Side-chain replacements in a minibinder for a RelE/ParE family protein

The target is a bacterial plasmid stabilization system protein of the RelE/ParE family. Its binding site is a largely helical surface, with nonpolar side chains bordered by acidic and other polar residues.

Target sequence: MKQVVFHPLAEKELIDAAIYYEGQEPDLGEKYLAEVGQAVSFIAQYPEAGFIVRGSLRRLTLPKFPYYLLYRVLGNAQIRVLAVAHHKRRPKYWVDRE

Starting binder, 71 residues forming two helices: QEEEEELLEALEAILLFLRRILERMRIIYKNSVRNGEDSENEIKFLASLIEKLEELIDNYSEIIEELKKKQ

In silico complex, binder last:
């Protein structure tokens, strides 16, 4: 299984969204985090399952939330999550992330 | 047996992720309470999330231990 590591800005996006959802409805932030955790586990197990965006970049859409994980598979048994992005956010706002 | 091993690996990956996020949320919460920069509602929601995540992590830990006993 590959190790999944988050870019700091992706981590911030994730936590901000969880706080937002918890403010909308009790337990919704927790459900969001659980969904992200399941997606992280899935790409750790199946790194090439995500849709190819460009070059080595892949995305995986969450089933129940309007978010996707943008990630890259690295050659050292590591996966780097560059963004946890809302579907309506401007495309490629993450382009400078490594 | 292969299915059980794959399930264990998946659950452990989820647990590792949740523990990392809990650690980050605890740091943010501690800083928000000290500095008073965030709204009372945001602090309240963050505190609620921390408590719920602790429960979720405990639940995953119990499931993992149960599966290991069946081996």
């Amino acid at each position: 299984m590959k190790q999944v590591v988050f870019h700091p800005l992706a981590e911030k996006e994730l936590i901000d969204a969880a706080i937002y959802y918890e403010g909308q409805e009790p337990d919704l932030g927790e459900k969001y985090l659980a969904e992200v955790g399941q997606a992280v586990s899935f790409i750790a197990q199946y790194p090439e399952a995500g849709f190819i965006v460009r070059g080595s970049l892949r995305r995986l859409t969450l089933p129940k939330f309007p978010y996707y994980l943008l990630y890259r598979v690295l050659g050292n048994a590591q996966i780097r999550v560059l963004a946890v992005a809302h579907h309506k956010r401007r495309p490629k706002y993450w382009v400078d992330r490594e | 047996q292969e299915e059980e091993e794959e399930l264990l690996e998946a659950l452990e990956a989820i647990l590792l992720f949740l523990r990392r996020i809990l650690e980050r949320m605890r740091i943010i919460y501690k800083n928000s309470v000290r500095n008073g920069e965030d709204s009372e509602n945001e602090i309240k929601f963050l505190a609620s999330l921390i408590e719920k995540l602790e429960e979720l992590i405990d639940n995953y830990s119990e499931i993992i231990e149960e599966l290991k006993k069946k081996q």

All structures and binding effects here are inferred by computation, not observed in experiments. Each design is made from, and compared with, the best one so far, called the parent.

1. Q: Binder Leu49, in helix 2, rests against target Ala18, Ile19, Glu22 and Gly29. Is predicted binding lower or higher after p.Leu49Thr? A: Much lower, so the parent stays. No reliable binding arrangement emerges. Threonine's hydroxyl probably suits this largely nonpolar spot poorly.

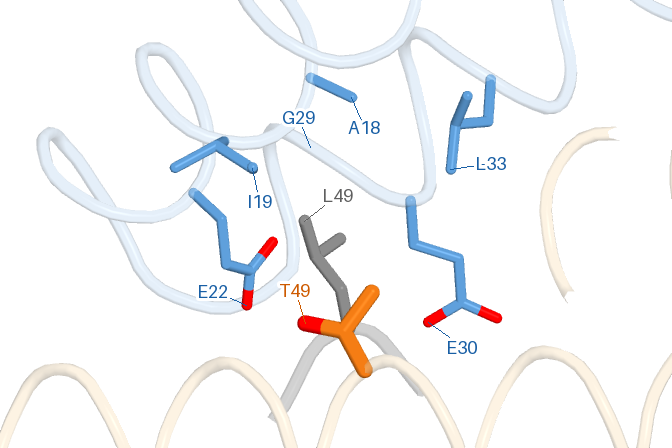
Replacement p.Leu49Thr, with the old side chain gray, the new one orange, and target residues including Ala18, Ile19 and Glu22 blue. Dashes in these pictures mark polar contacts in a single prediction; a bond that most other predictions lack is treated as absent in the text.

2. Q: Binder Ile14 touches target Gln38 and Ser41, while binder Leu46 and Leu49 share target Ile19. Weaker or stronger in the model: the binder with p.Ile14Glu/p.Leu46Glu/p.Leu49Met? A: Far weaker, and the set is dropped. All three positions keep their partners, with binder Glu14 adding target Gly37 and binder Met49 adding target Leu33, but binder Phe45 leaves target Glu22. Placing a charge against target Ile19 may be costly, though no single replacement can be blamed.

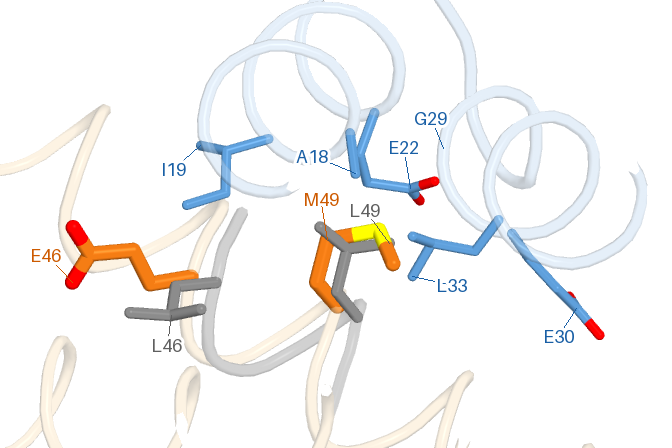
Replacements p.Leu46Glu/p.Leu49Met with target Ala18, Ile19, Glu22 and Leu33.

3. Q: Binder Ile21, in helix 1, lies against target Leu14 and Leu33. Does p.Ile21Tyr weaken the modelled interaction? A: Yes, severely, and the parent stands. The binder cannot be placed with confidence, which suggests that a large ring does not fit beside these leucines.

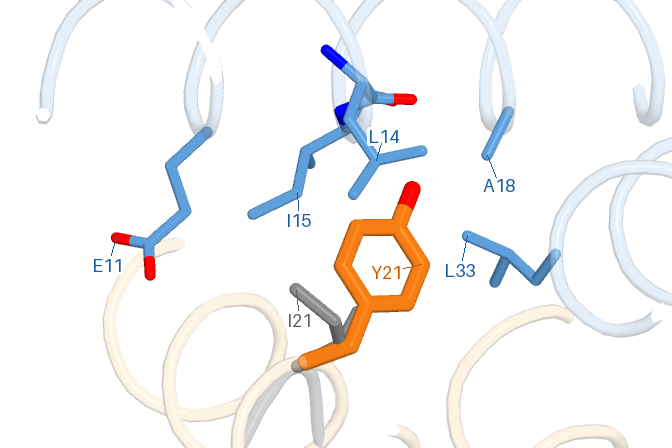
Replacement p.Ile21Tyr laid onto the parent's pose, with target Leu14, Ile15 and Leu33.

4. Q: Binder Lys52 forms salt bridges with target Glu22 and Asp27 and touches target Glu30. What is the expected effect of p.Lys52Arg? A: It is expected to diminish binding greatly, so lysine stays. Arginine keeps the target Asp27 bridge and Glu30 contact, but both it and binder Phe45 lose target Glu22. Positive charge alone seems insufficient: lysine's compact tip may be better placed to pair with two acids at once.

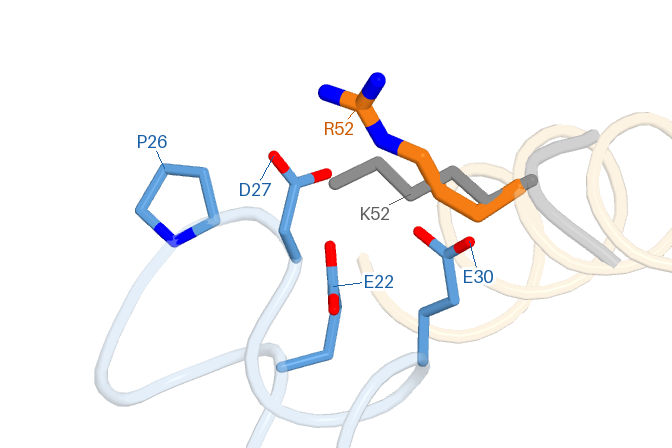
Replacement p.Lys52Arg with target Glu22, Pro26, Asp27 and Glu30.

5. Q: Binder Glu42 only grazes target Ile19. How would you characterise the computed outcome of p.Glu42Phe? A: Heavily impaired binding is predicted, and the parent remains. The model finds no dependable arrangement for the complex. The faint original contact does not explain so large a loss.

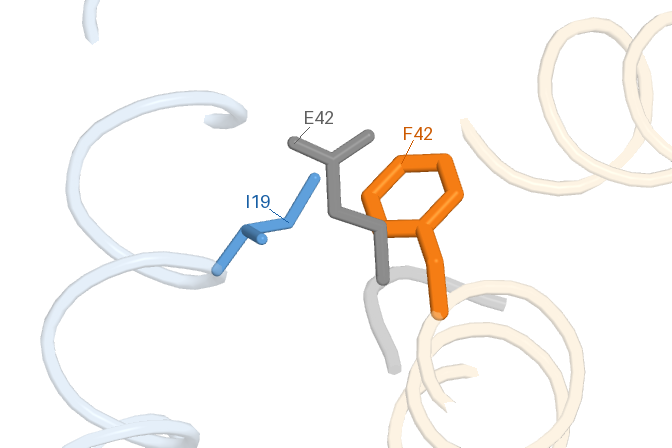
Replacement p.Glu42Phe with target Ile19.

6. Q: Binder Ile14, in helix 1, meets target Gln38 and Ser41. If we swap in p.Ile14Leu, is the binder predicted to hold on any differently? A: Not really, so isoleucine stays. The new leucine leans on target Gly37 instead, apparently trading one modest patch of contact for another.

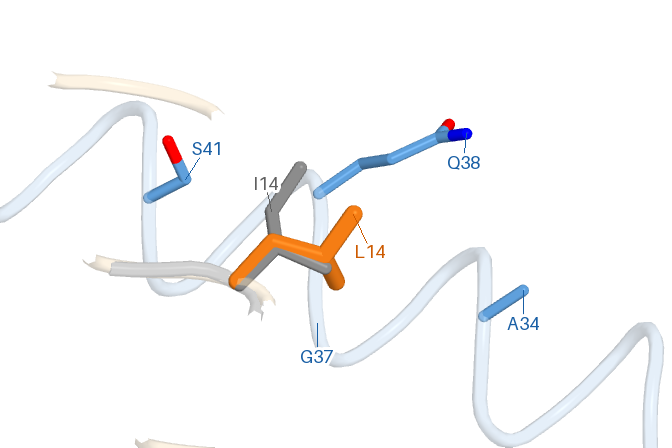
Replacement p.Ile14Leu with target Ala34, Gly37, Gln38 and Ser41.

7. Q: Binder Ala13, in helix 1, sits against target Ser41. Is predicted binding lower or higher after p.Ala13Val? A: Higher, and this design becomes the parent. Valine keeps target Ser41 and reaches target Val40. Elsewhere, binder Leu56 gains target Ala34, while binder Glu6 loses a backbone hydrogen bond with target Gln45. Valine's two extra carbons probably help by covering more nonpolar surface.

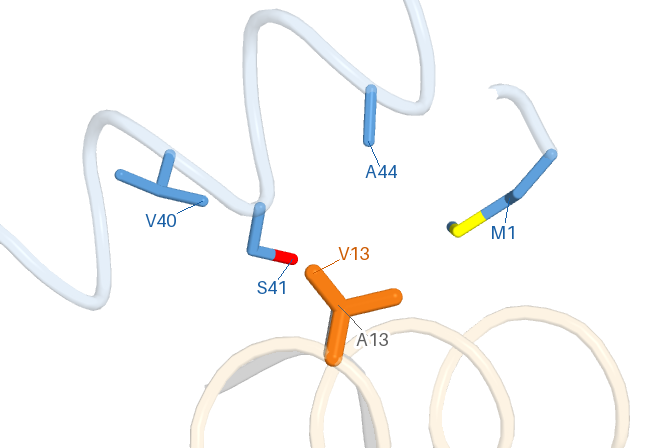
Replacement p.Ala13Val with target Met1, Val40, Ser41 and Ala44.

8. Q: Binder Glu5 has no lasting target partner, binder Ala10 makes a backbone hydrogen bond with target Ser41, and binder Phe45 covers target Glu22 and Gly23. Weaker or stronger in the model: the binder with p.Glu5Arg/p.Ala10Gly/p.Phe45Asn? A: Stronger, and all three carry forward. Binder Arg5 remains unpartnered, Gly10 keeps the hydrogen bond, and Asn45 merely brushes target Ile19, Glu22 and Gly23. Binder Leu18 and Arg24 gain contact with target Leu33 and Glu11, respectively. A small amide may suit this polar edge, and less negative charge may suit the acidic site, but the contributions cannot be separated.

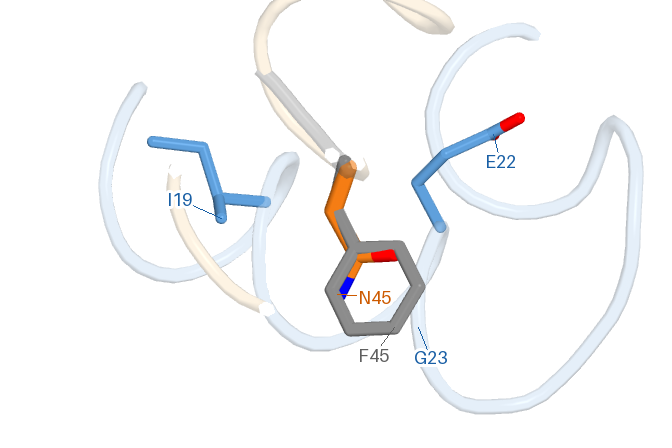
Replacement p.Phe45Asn with target Ile19, Glu22 and Gly23.

9. Q: Binder Ile21 contacts target Leu14 and Leu33, binder Glu42 skims target Ile19, and binder Leu49 now meets target Ala18, Ile19, Glu22, Gly29, Glu30 and Leu33. Does p.Ile21Thr/p.Glu42Gln/p.Leu49Val weaken the modelled interaction? A: No, it is predicted to tighten, giving a new parent. Binder Thr21 keeps only target Leu33, binder Val49 keeps target Ala18 and Glu22, and binder Gln42 stays marginal. Binder Met25 and Ser48 settle against target Leu33 and Glu22, respectively, while binder Arg20 loses a salt bridge with target Glu11. Smaller side chains may let their neighbours fit better, though no replacement earns the credit alone. Valine resembles threonine in shape, hinting that polarity rather than size is the trouble in design 1.

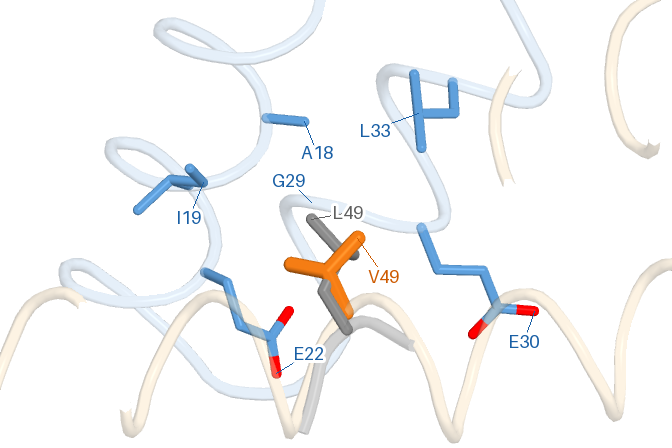
Replacement p.Leu49Val with target Ala18, Ile19, Glu22 and Leu33.

10. Q: Binder Glu6 lightly touches target Gln45 and Tyr46, binder Ile28 rests on target Ile15, and Asp38 in the binder's loop has no regular target partner. What is the expected effect of p.Glu6Arg/p.Ile28Val/p.Asp38Leu? A: Essentially none, so the parent stays. Binder Arg6 makes a backbone hydrogen bond with target Gln45, and target Ile19 gains contact with binder Gln42 and, faintly, Leu38. However, binder Val28 scarcely reaches target Ile15, binder Arg24 loses it, and binder Leu56 loses target Ala34. The gains and losses plausibly cancel.

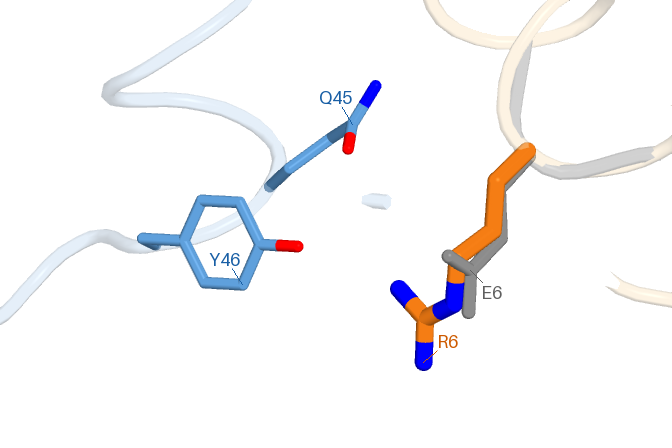
Replacement p.Glu6Arg with target Gln45 and Tyr46.

11. Q: Binder Val13 touches target Met1, Val40 and Ser41; binder Phe17 nestles among target Phe6, Leu14, Val36, Gly37 and Val40; and binder Thr21 meets target Leu33. How would you characterise the computed outcome of p.Val13Trp/p.Phe17Tyr/p.Thr21Gly? A: Predicted binding is greatly impaired, and none is kept. No trustworthy placement results. Tryptophan may crowd the interface, tyrosine may bury a hydroxyl, and glycine may loosen the helix, but this design cannot distinguish these causes.

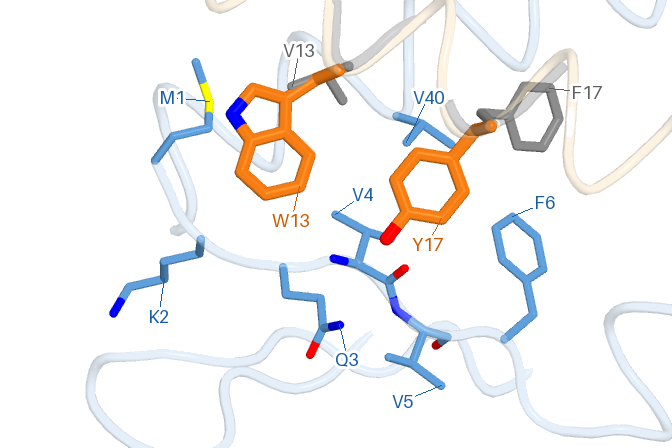
Replacements p.Val13Trp/p.Phe17Tyr laid onto the parent's pose, with target Met1, Val4, Phe6 and Val40.

12. Q: Binder Leu53 lies against target Leu33, while binder Ile27 and Asn59 make no consistent target contact. If we swap in p.Ile27Glu/p.Leu53Met/p.Asn59Gln, is the binder predicted to hold on any differently? A: Not really, and the parent remains. Binder Met53 still meets target Leu33, and the other two positions stay free. Methionine appears to supply much the same nonpolar surface as leucine.

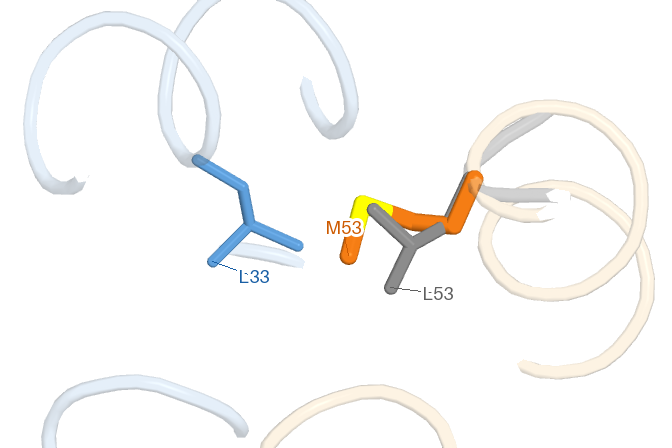
Replacement p.Leu53Met with target Leu33.

13. Q: Binder Glu9 touches target Met1, binder Leu18 now only grazes target Leu33, and binder Ser48 hydrogen-bonds to target Glu22. Is predicted binding lower or higher after p.Glu9Gln/p.Leu18Glu/p.Ser48Asn? A: Neither; it is essentially the same, so the parent stands. Binder Gln9 keeps target Met1, and binder Glu18 skims target Leu33, Ala34 and Gly37. Target Glu22 touches binder Asn48 but loses both the hydrogen bond and its salt bridge with binder Lys52. Those bonds seem dispensable here, so the lost bridge may not fully explain design 4.

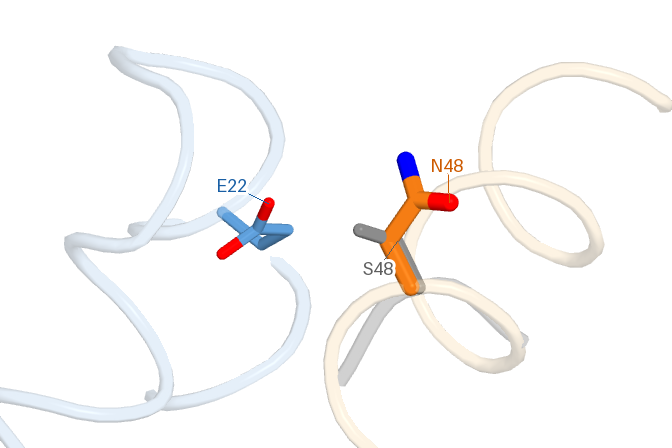
Replacement p.Ser48Asn with target Glu22.

14. Q: Binder Glu6 makes only glancing contact with target Gln45 and Tyr46. Weaker or stronger in the model: the binder with p.Glu6Arg alone? A: Neither, and glutamate stays. Arginine just brushes target Gln45, without the hydrogen bond seen in design 10. This position is probably too peripheral for its charge to matter much.

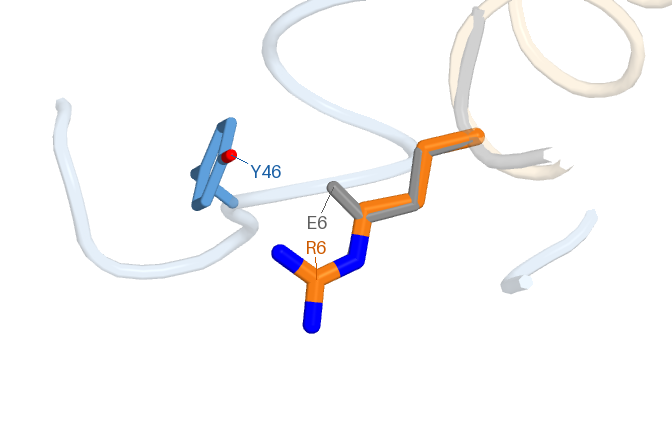
Replacement p.Glu6Arg with target Tyr46.

15. Q: Binder Glu9 and Ile28 contact target Met1 and Ile15, respectively, and binder Gln42 skims target Ile19. Does p.Glu9Arg/p.Ile28Phe/p.Gln42Asn weaken the modelled interaction? A: No, it is essentially unaffected, and the parent is retained. Binder Arg9 keeps target Met1, binder Phe28 spans target Ile15 and Ile19, and binder Asn42 settles on target Ile19. Binder Arg24 loses target Ile15, so the ring may redistribute contact more than add to it.

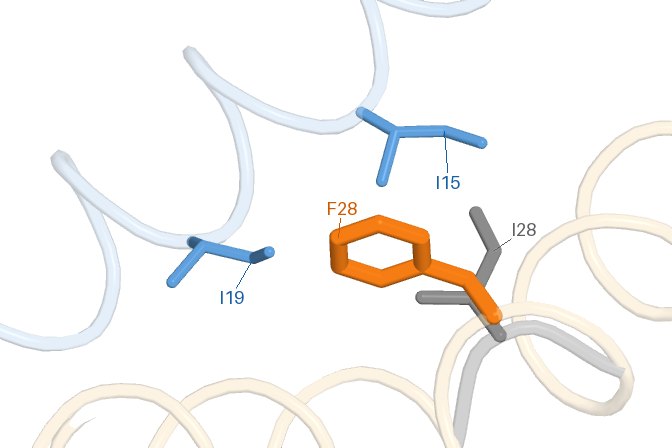
Replacement p.Ile28Phe with target Ile15 and Ile19.

16. Q: Binder Lys70, near the end of helix 2, has no persistent target contact. What is the expected effect of p.Lys70Met? A: No appreciable effect is expected, so lysine stays. Methionine finds no partner either, presumably because it lies too far from the site.

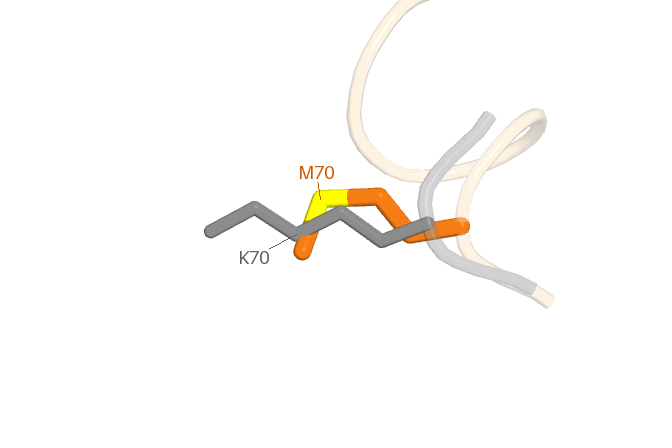
Replacement p.Lys70Met, with no target residue near enough to draw.

17. Q: Binder Phe17 occupies the patch formed by target Phe6, Leu14, Val36, Gly37 and Val40. How would you characterise the computed outcome of p.Phe17Leu? A: Predicted binding is sharply impaired, and phenylalanine stays. The binder adopts a different pose, with its Leu17 against target Phe6 and Glu11. Leucine is also nonpolar, so the ring's size and flat shape probably matter for anchoring helix 1.

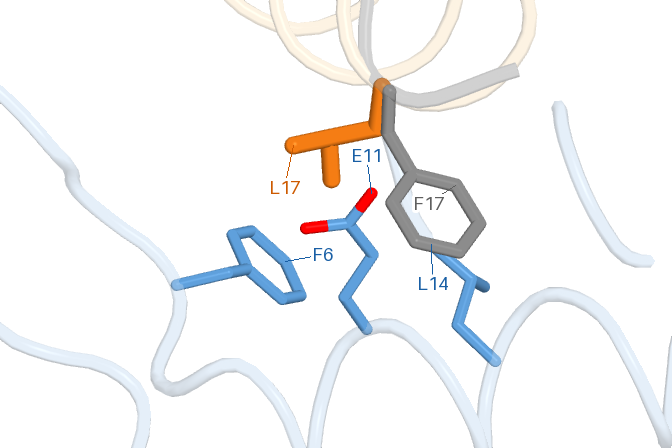
Replacement p.Phe17Leu, with the parent laid onto the new pose beside target Phe6, Glu11 and Leu14.

The best overall is design 9, predicted to bind far better than the starting binder. It accumulates p.Glu5Arg/p.Ala10Gly/p.Ala13Val/p.Ile21Thr/p.Glu42Gln/p.Phe45Asn/p.Leu49Val, and its interface is modelled with confidence.

Final sequence: QEEERELLEGLEVILLFLRRTLERMRIIYKNSVRNGEDSENQIKNLASVIEKLEELIDNYSEIIEELKKKQ

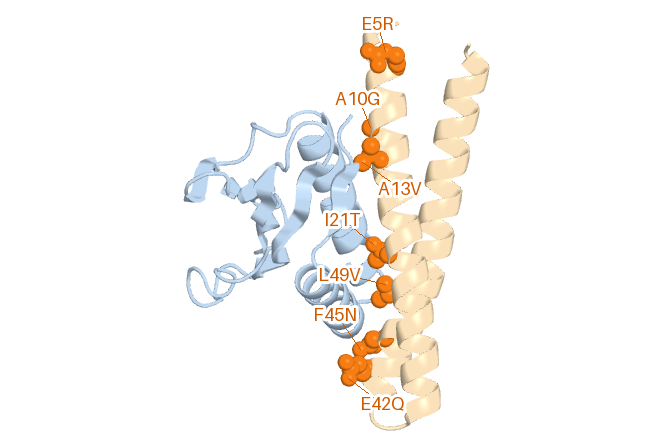
The whole final complex, with the target pale blue, the binder pale orange, and side chains that differ from the start as orange spheres.

On binder helix 1, the predictions favor phenylalanine at position 17, set among target Phe6, Leu14, Val36 and Val40, and valine at 13, reaching target Val40. Valine at 13 is the only gain traced to a single replacement. Binder position 14 accepts isoleucine or leucine, and 21 suits a modest side chain such as threonine against target Leu33. Binder Met25 and Ile28 cover target Ile15, and binder Arg24 pairs with target Glu11, although positions 24 and 25 are never varied.

On binder helix 2, the predictions favor nonpolar side chains at 46, 49 and 53, facing target Ile19, Ala18 and Leu33, respectively, and lysine at 52 beside target Glu22 and Asp27. The best design carries neutral polar residues at binder positions 42, 45 and 48.

In the binder, the predictions argue against leucine at 17, tyrosine at 21, phenylalanine at 42, threonine at 49 and arginine at 52. Glutamate at 14 or 46, tryptophan at 13, tyrosine at 17 and glycine at 21 are suspect, but are tested only in combinations. Replacements at outlying binder positions such as 6 and 70 make little predicted difference.